User: What surface does this minibinder cover on its target, a bacterial BlaI/MecI/CopY family transcriptional regulator?

Target: MTFRIRPGKTGVALRLHDLEAEIMDVVWSRKLRRFAVSDVLAVLEKRREVAYTTVMTTVARLHDKGLLSRERDGKRYLYSACGDREEFLQSTAREVFESLGAPAGRESLALLVETVSSADTSTLDELEQLIQLRRKELGS

Starting binder: SMSLTTIKMINEILARLLKMLKKAGSAKAKINAEIVEKLMKMLVKKYKKATGGGDEEEVEKMKALIN

Predicted structure:
């Protein structure tokens, strides 16, 4: 089974929000299969306070992004990861790599930098300046 | 089409991102760090293929940045 970023989803899967990444980390590390929202909640609650509705909304979002599949089980959904962690990391890396080699690769690199470094503005500023300097050198 | 200079520039930028991500420690940063590591390995392969194996010193330098 191979992960793919679905049409209509923006760019690089590196845009997982903090809770989305936590949930996928739980799903893969605990090898959860055909799980309910409550199964993930039980694990997360051991680490910190989190509301059921917040986890439910985030699991649904992961399904919409194509990282989880679901099936109806009576009045609820059961979810499964669409592939294992290594398959996700590899397919995501491949898609990003291909975007870097495309005609808009410089814009893809800048987006990657912004996406993964958004929590550290001073580091982001330095990387942005380095990218601009290197673009000028390559352009001349 | 990426030039050899472009491949090396991207590898350097990704190495700095990797250092930052490894410090962060969150589940998100950990996932992103692993993706960046895989990207850097792909860049090493591309560089090695583009040089026909004729620049092993640079290849080892690029590999060292992943750690």
């Amino acid at each position: 089974m191979t992960f793919r970023i679905r049409p209509g989803k923006t760019g690089v899967a590196l845009r997982l929000h903090d809770l989305e990444a936590e949930i996928m980390d739980v799903v893969w590390s605990r090898k959860l299969r055909r799980f309910a929202v409550s199964d993930v909640l039980a694990v997360l609650e051991k680490r910190r306070e989190v509301a059921y509705t917040t986890v439910m909304t985030t699991v649904a979002r992961l399904h919409d992004k194509g990282l989880l599949s679901r099936e109806r089980d009576g009045k609820r959904y059961l979810y499964s990861a669409c592939g294992d962690r290594e398959e996700f990391l590899q397919s995501t890396a491949r898609e990003v790599f291909e975007s870097l080699g495309a005609p808009a690769g410089r814009e893809s690199l800048a987006l990657l930098v912004e996406t993964v470094s958004s929590a550290d503005t001073s580091t982001l500023d330095e990387l942005e300046q380095l990218i601009q300097l290197r673009r000028k050198e390559l352009g001349s | 089409s990426m030039s050899l200079t472009t491949i090396k520039m991207i590898n350097e930028i990704l190495a700095r991102l990797l250092k930052m991500l490894k410090k962060a420690g969150s589940a998100k940063a950990k996932i992103n760090a692993e993706i960046v590591e895989k990207l850097m390995k792909m860049l090493v392969k591309k560089y090695k293929k583009a040089t026909g194996g004729g620049d092993e010193e640079e290849v080892e330098k690029m590999k060292a940045l992943i750690n």

Reply: It covers a largely helical, nonpolar surface bordered by charged residues. Binder helix 1 lies against target L109, V116, L127 and L130, and helix 2 against target A21, L89, A93 and F97. All structures and binding outcomes here are computed, with none measured experimentally.

User: Call the best binder so far the baseline, and make each mutation on it. Is the E34L candidate better, worse or the same?

Reply: Far worse, as predicted. Binder E34, on helix 2, forms a salt bridge with target R85 and touches target L89. Leucine cannot pair with that charge, which may be why no reliable binding arrangement emerges.

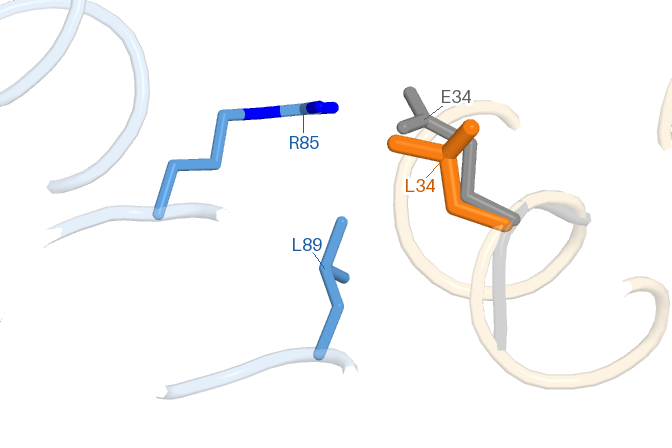
E34L overlaid on the baseline pose, with the old side chain gray, the new one orange, and target R85 and L89 blue. Each close-up shows one of several predicted models, with close polar atoms joined by dashes; only those that persist from model to model count as bonds in the text.

User: Does N32Y bring about stronger binding than the baseline's?

Reply: No, predicted binding weakens sharply. This helix 2 asparagine rests against target V116. With tyrosine the binder's placement becomes uncertain, perhaps because the ring needs too much room.

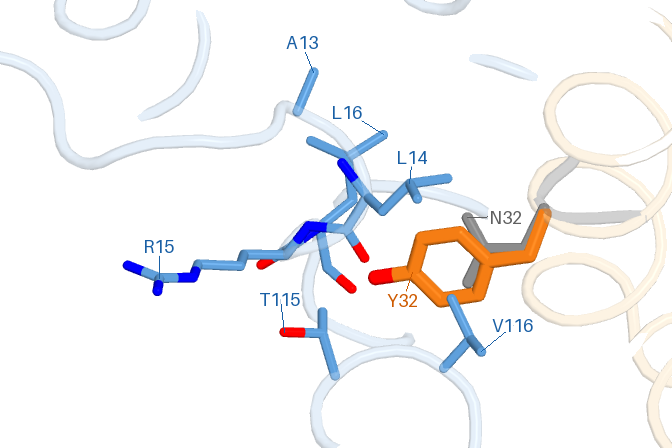
N32Y overlaid on the baseline pose near target L14, T115 and V116.

User: Is A27L likely to harm binding?

Reply: Yes, it is predicted to be very harmful. The small helix 2 alanine sits against target A21 and D25. Leucine may crowd them, though there is no dependable pose to confirm it.

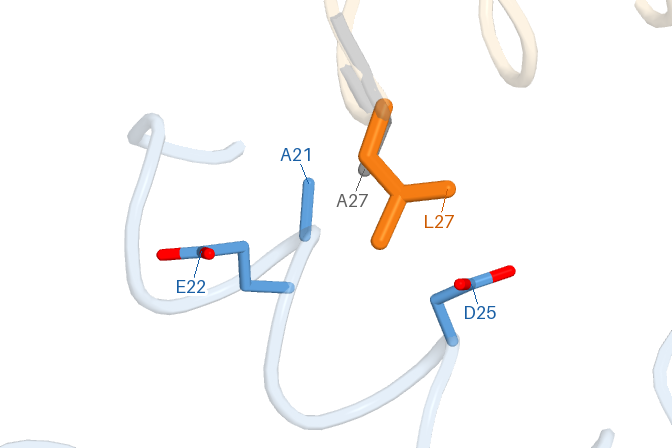
A27L overlaid on the baseline pose near target A21, E22 and D25.

User: What is the verdict on M20F: a help, a hindrance or neither?

Reply: A large predicted hindrance. The helix 1 methionine meets target S117 and T123. A rigid ring may suit this polar spot poorly, and the candidate finds no convincing fit.

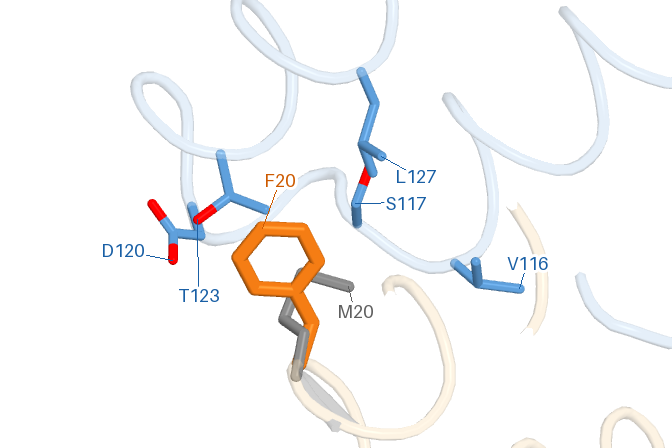
M20F overlaid on the baseline pose near target S117, D120 and T123.

User: Compared with the baseline, does L39F improve binding?

Reply: No, modelled binding declines steeply, leaving the pose unclear. This helix 2 leucine nestles among target A93, V96 and F97, where phenylalanine may have the right chemistry but an unsuitable shape.

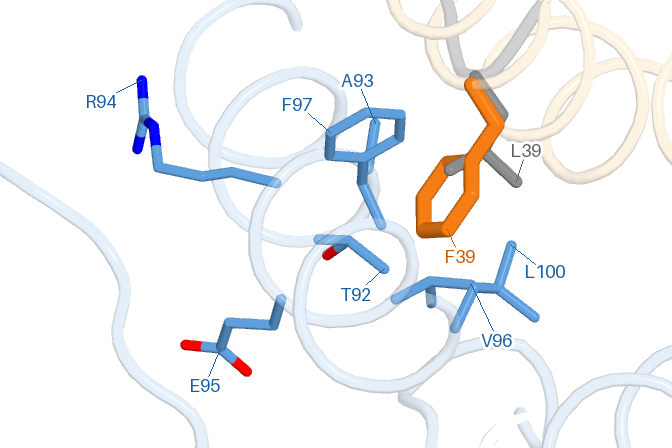
L39F overlaid on the baseline pose near target A93, V96 and F97.

User: Is R16L/K28F better, worse or the same?

Reply: Much worse in the prediction, with no trustworthy pose. In the baseline, R16 on helix 1 touches target L127, and K28 on helix 2 touches target L16 and D18. Both mutations remove a positive charge, and their effects cannot be separated.

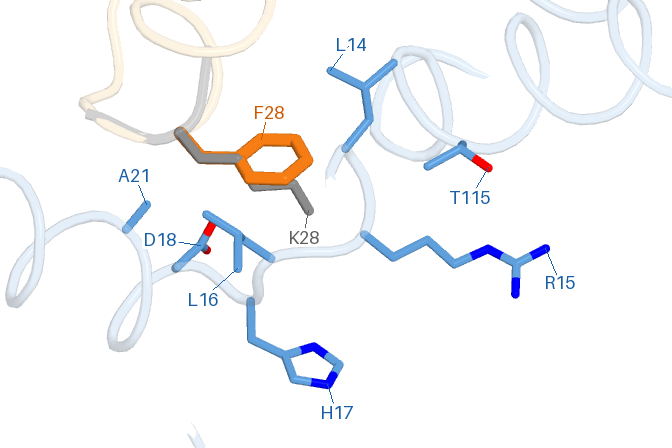
K28F overlaid on the baseline pose near target L16, D18 and A21.

User: Does K30E strengthen binding?

Reply: No, computed binding weakens greatly and the pose becomes uncertain. This helix 2 lysine only grazes target R85, so its contacts do not explain the cost of reversing its charge.

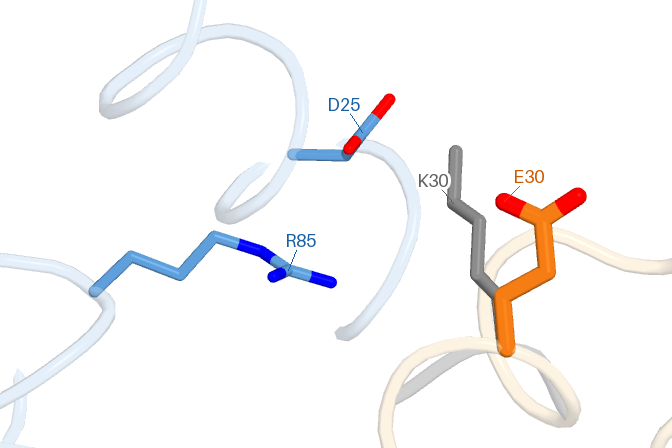
K30E overlaid on the baseline pose near target D25 and R85.

User: Is M42L likely to be harmful?

Reply: Yes, severe harm is predicted, with no clear placement. The helix 2 methionine lies across target A93, R94 and F97, a surface that a shorter, branched chain may follow less well.

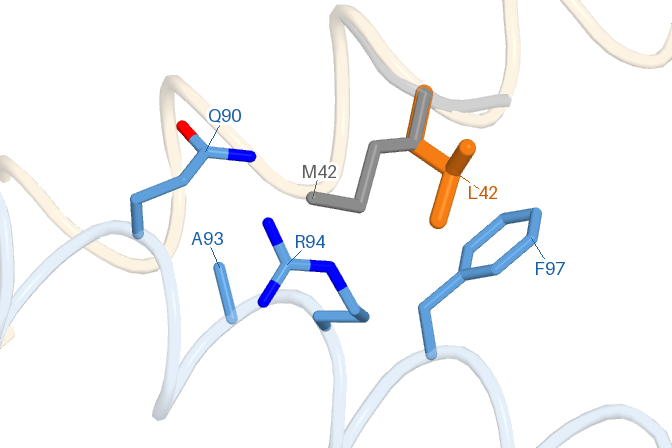
M42L overlaid on the baseline pose near target A93, R94 and F97.

User: Is M42I a help, a hindrance or neither?

Reply: A predicted hindrance. The binder adopts a different pose, with residue 42 leaving target A93, R94 and F97 for target V116 and E126. Both replacements suggest that the original site prefers a flexible, unbranched chain.

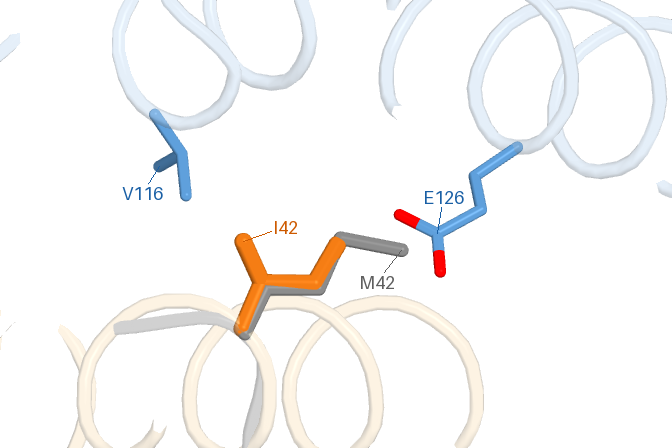
M42I near target V116 and E126, with the old binder overlaid on the new pose.

User: Does M2Y improve on the baseline?

Reply: No, expected binding declines sharply. This loop methionine touches target G101. A ring may fit badly so near the target's backbone, but the candidate's pose is too uncertain to tell.

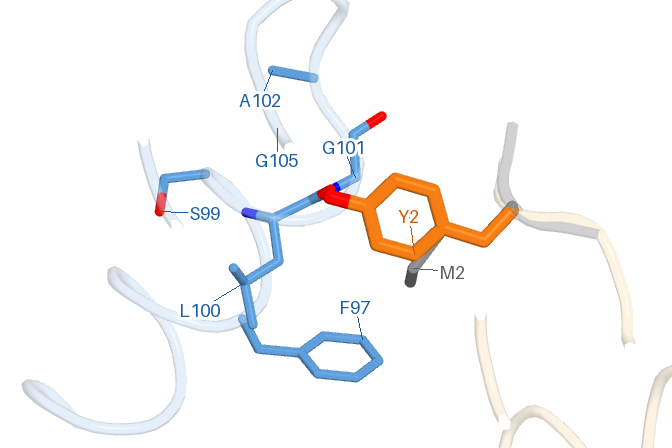
M2Y overlaid on the baseline pose near target F97, L100 and G101.

User: Is K38Y better, worse or the same?

Reply: Better, as predicted, and it becomes the baseline. The helix 2 lysine pairs with target E86 and lies along target L89, Q90 and A93. Tyrosine gives up the salt bridge but still meets target Q90 and A93; its flat ring may cover that helix face more effectively.

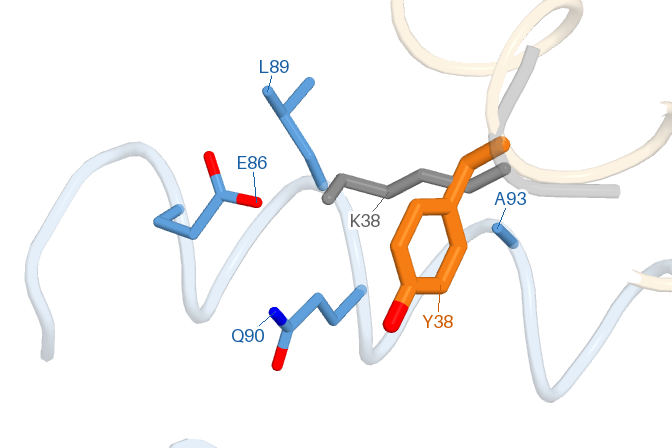
K38Y beside target E86, L89, Q90 and A93.

User: Does L17I/M20S bring about stronger binding?

Reply: Yes, stronger binding is predicted, and both helix 1 mutations carry forward. Residue 17 now reaches target V113 as well as V116, while residue 20 lets go of target T123. Binder S3 and T6 gain hydrogen bonds to target E137, and binder M9 leaves target R134. The helix may seat better, though neither mutation alone can be credited.

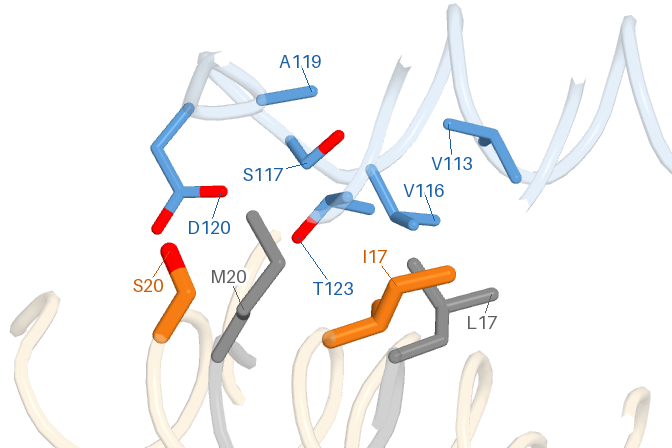
L17I/M20S beside target V113, V116, D120 and T123.

User: Is A27V likely to harm binding?

Reply: No, it is predicted to be about neutral, so alanine stays. Both side chains touch target A21, E22 and D25. The site seems to have room for valine, though perhaps not for the longer leucine.

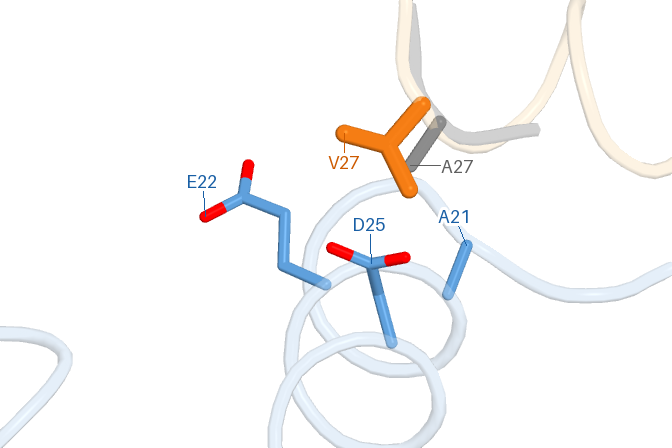
A27V beside target A21, E22 and D25.

User: What is the verdict on K28M/K30W?

Reply: A major predicted hindrance. Binder residue 28 moves from target A21 to target M1, L16 and H17, while tryptophan at 30 finds no lasting partner. As with the earlier replacements of these lysines, losing positive charge near target D18 and D25 may matter.

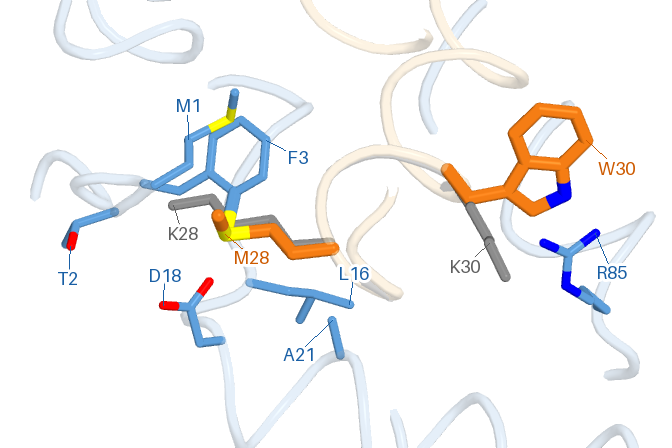
K28M/K30W beside target M1, L16, A21 and R85.

User: Does T5V/L39F improve binding over the baseline?

Reply: No, computed binding declines. On helix 1, residue 5 loses its contact with target L133. Phenylalanine at 39 keeps target V96, F97 and L112 but trades target A93 for L100. That fits the earlier hint of a shape mismatch, although T5V may contribute.

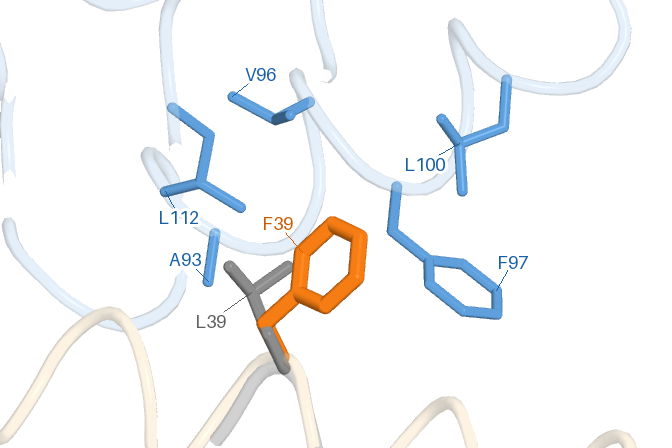
L39F among target A93, V96, F97, L100 and L112.

User: Is M9F better, worse or the same?

Reply: Better in the prediction, so it joins the baseline. This helix 1 position goes from touching target Q129 and L130 to touching target L130, I131 and R134. Binder T5 and T6 gain hydrogen bonds to target R134, while binder S3 loses its bond to target E137. The ring plausibly covers the nonpolar patch more fully.

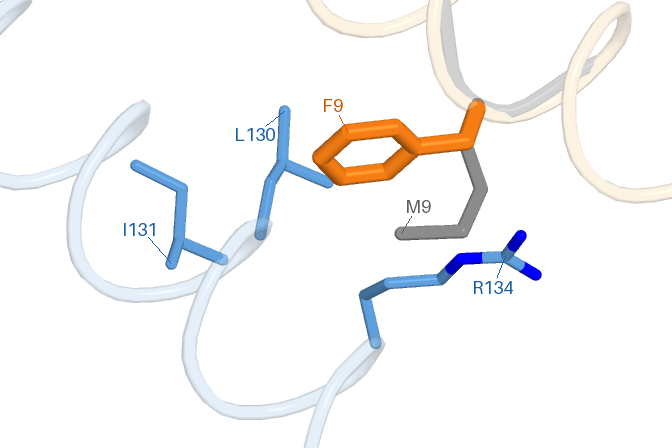
M9F near target L130, I131 and R134, with the old binder overlaid on the new pose.

User: Does F9Y/I17M strengthen binding?

Reply: No, modelled binding weakens. Tyrosine forms hydrogen bonds to the target backbone at L130 and R134 but loses target I131. Methionine gains target T115 while losing target V113 and L127. The lost nonpolar packing may outweigh the new bonds, with either mutation potentially responsible.

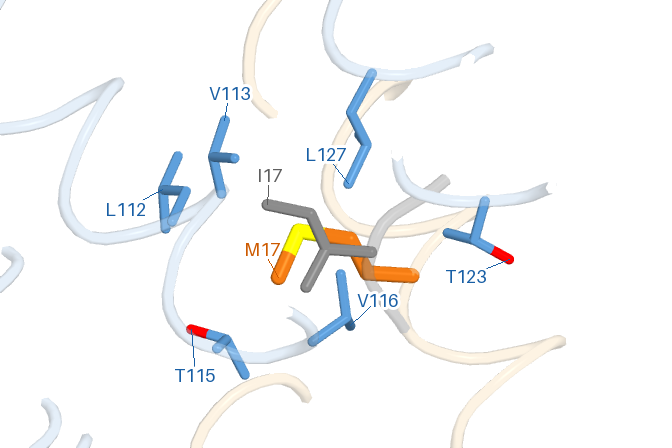
I17M among target L112, V113, T115, V116 and L127.

User: Is S20N/E34R likely to be harmful?

Reply: Yes, harm is predicted. In this baseline, serine touches target V116 and T123 and hydrogen-bonds to target D120; asparagine bonds to target T123 instead. Arginine switches residue 34's salt bridge from target R85 to E86. Binder T5 and T6 also lose their bonds to target R134, suggesting a cost that spreads beyond either site.

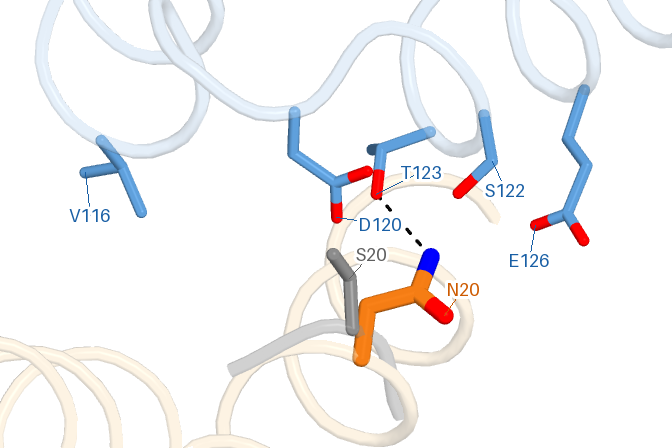
S20N beside target V116, D120 and T123.

User: Is V36L a help, a hindrance or neither?

Reply: Neither, by the prediction, so valine stays. Either side chain at this helix 2 position only brushes target L112, which may explain the indifference.

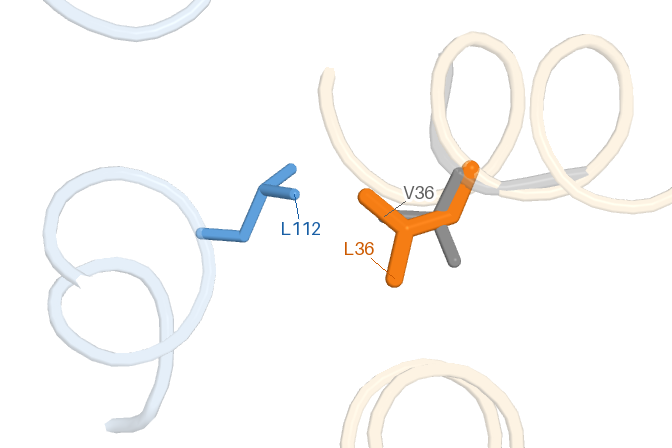
V36L beside target L112.

User: Which design is best overall, and what does this target want from a binder?

Reply: The best carries M9F/L17I/M20S/K38Y and is predicted to bind far better than the start, in a well-defined pose.

Its sequence: SMSLTTIKFINEILARILKSLKKAGSAKAKINAEIVEYLMKMLVKKYKKATGGGDEEEVEKMKALIN

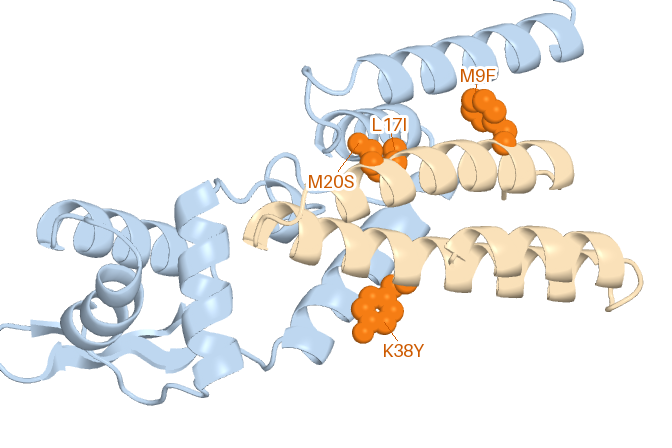
The final complex, with the target pale blue, the binder pale orange and the M9F/L17I/M20S/K38Y side chains as orange spheres.

The predictions favor closely fitted nonpolar side chains on both binder helices. On helix 1, that means phenylalanine at 9 against target L130 and I131, and isoleucine at 17 against target V113 and V116, together with a small polar serine at 20. On helix 2, they favor tyrosine at 38 over target Q90 and A93, with leucine at 39 and flexible methionine at 42 against target A93 and F97.

Around that core, they favor keeping binder E34 opposite target R85, the lysines at 28 and 30, and alanine or valine at 27. They argue against the aromatic replacements at binder positions 2, 20, 32 and 39, branching at 42, and exchanging the border's charges for nonpolar bulk.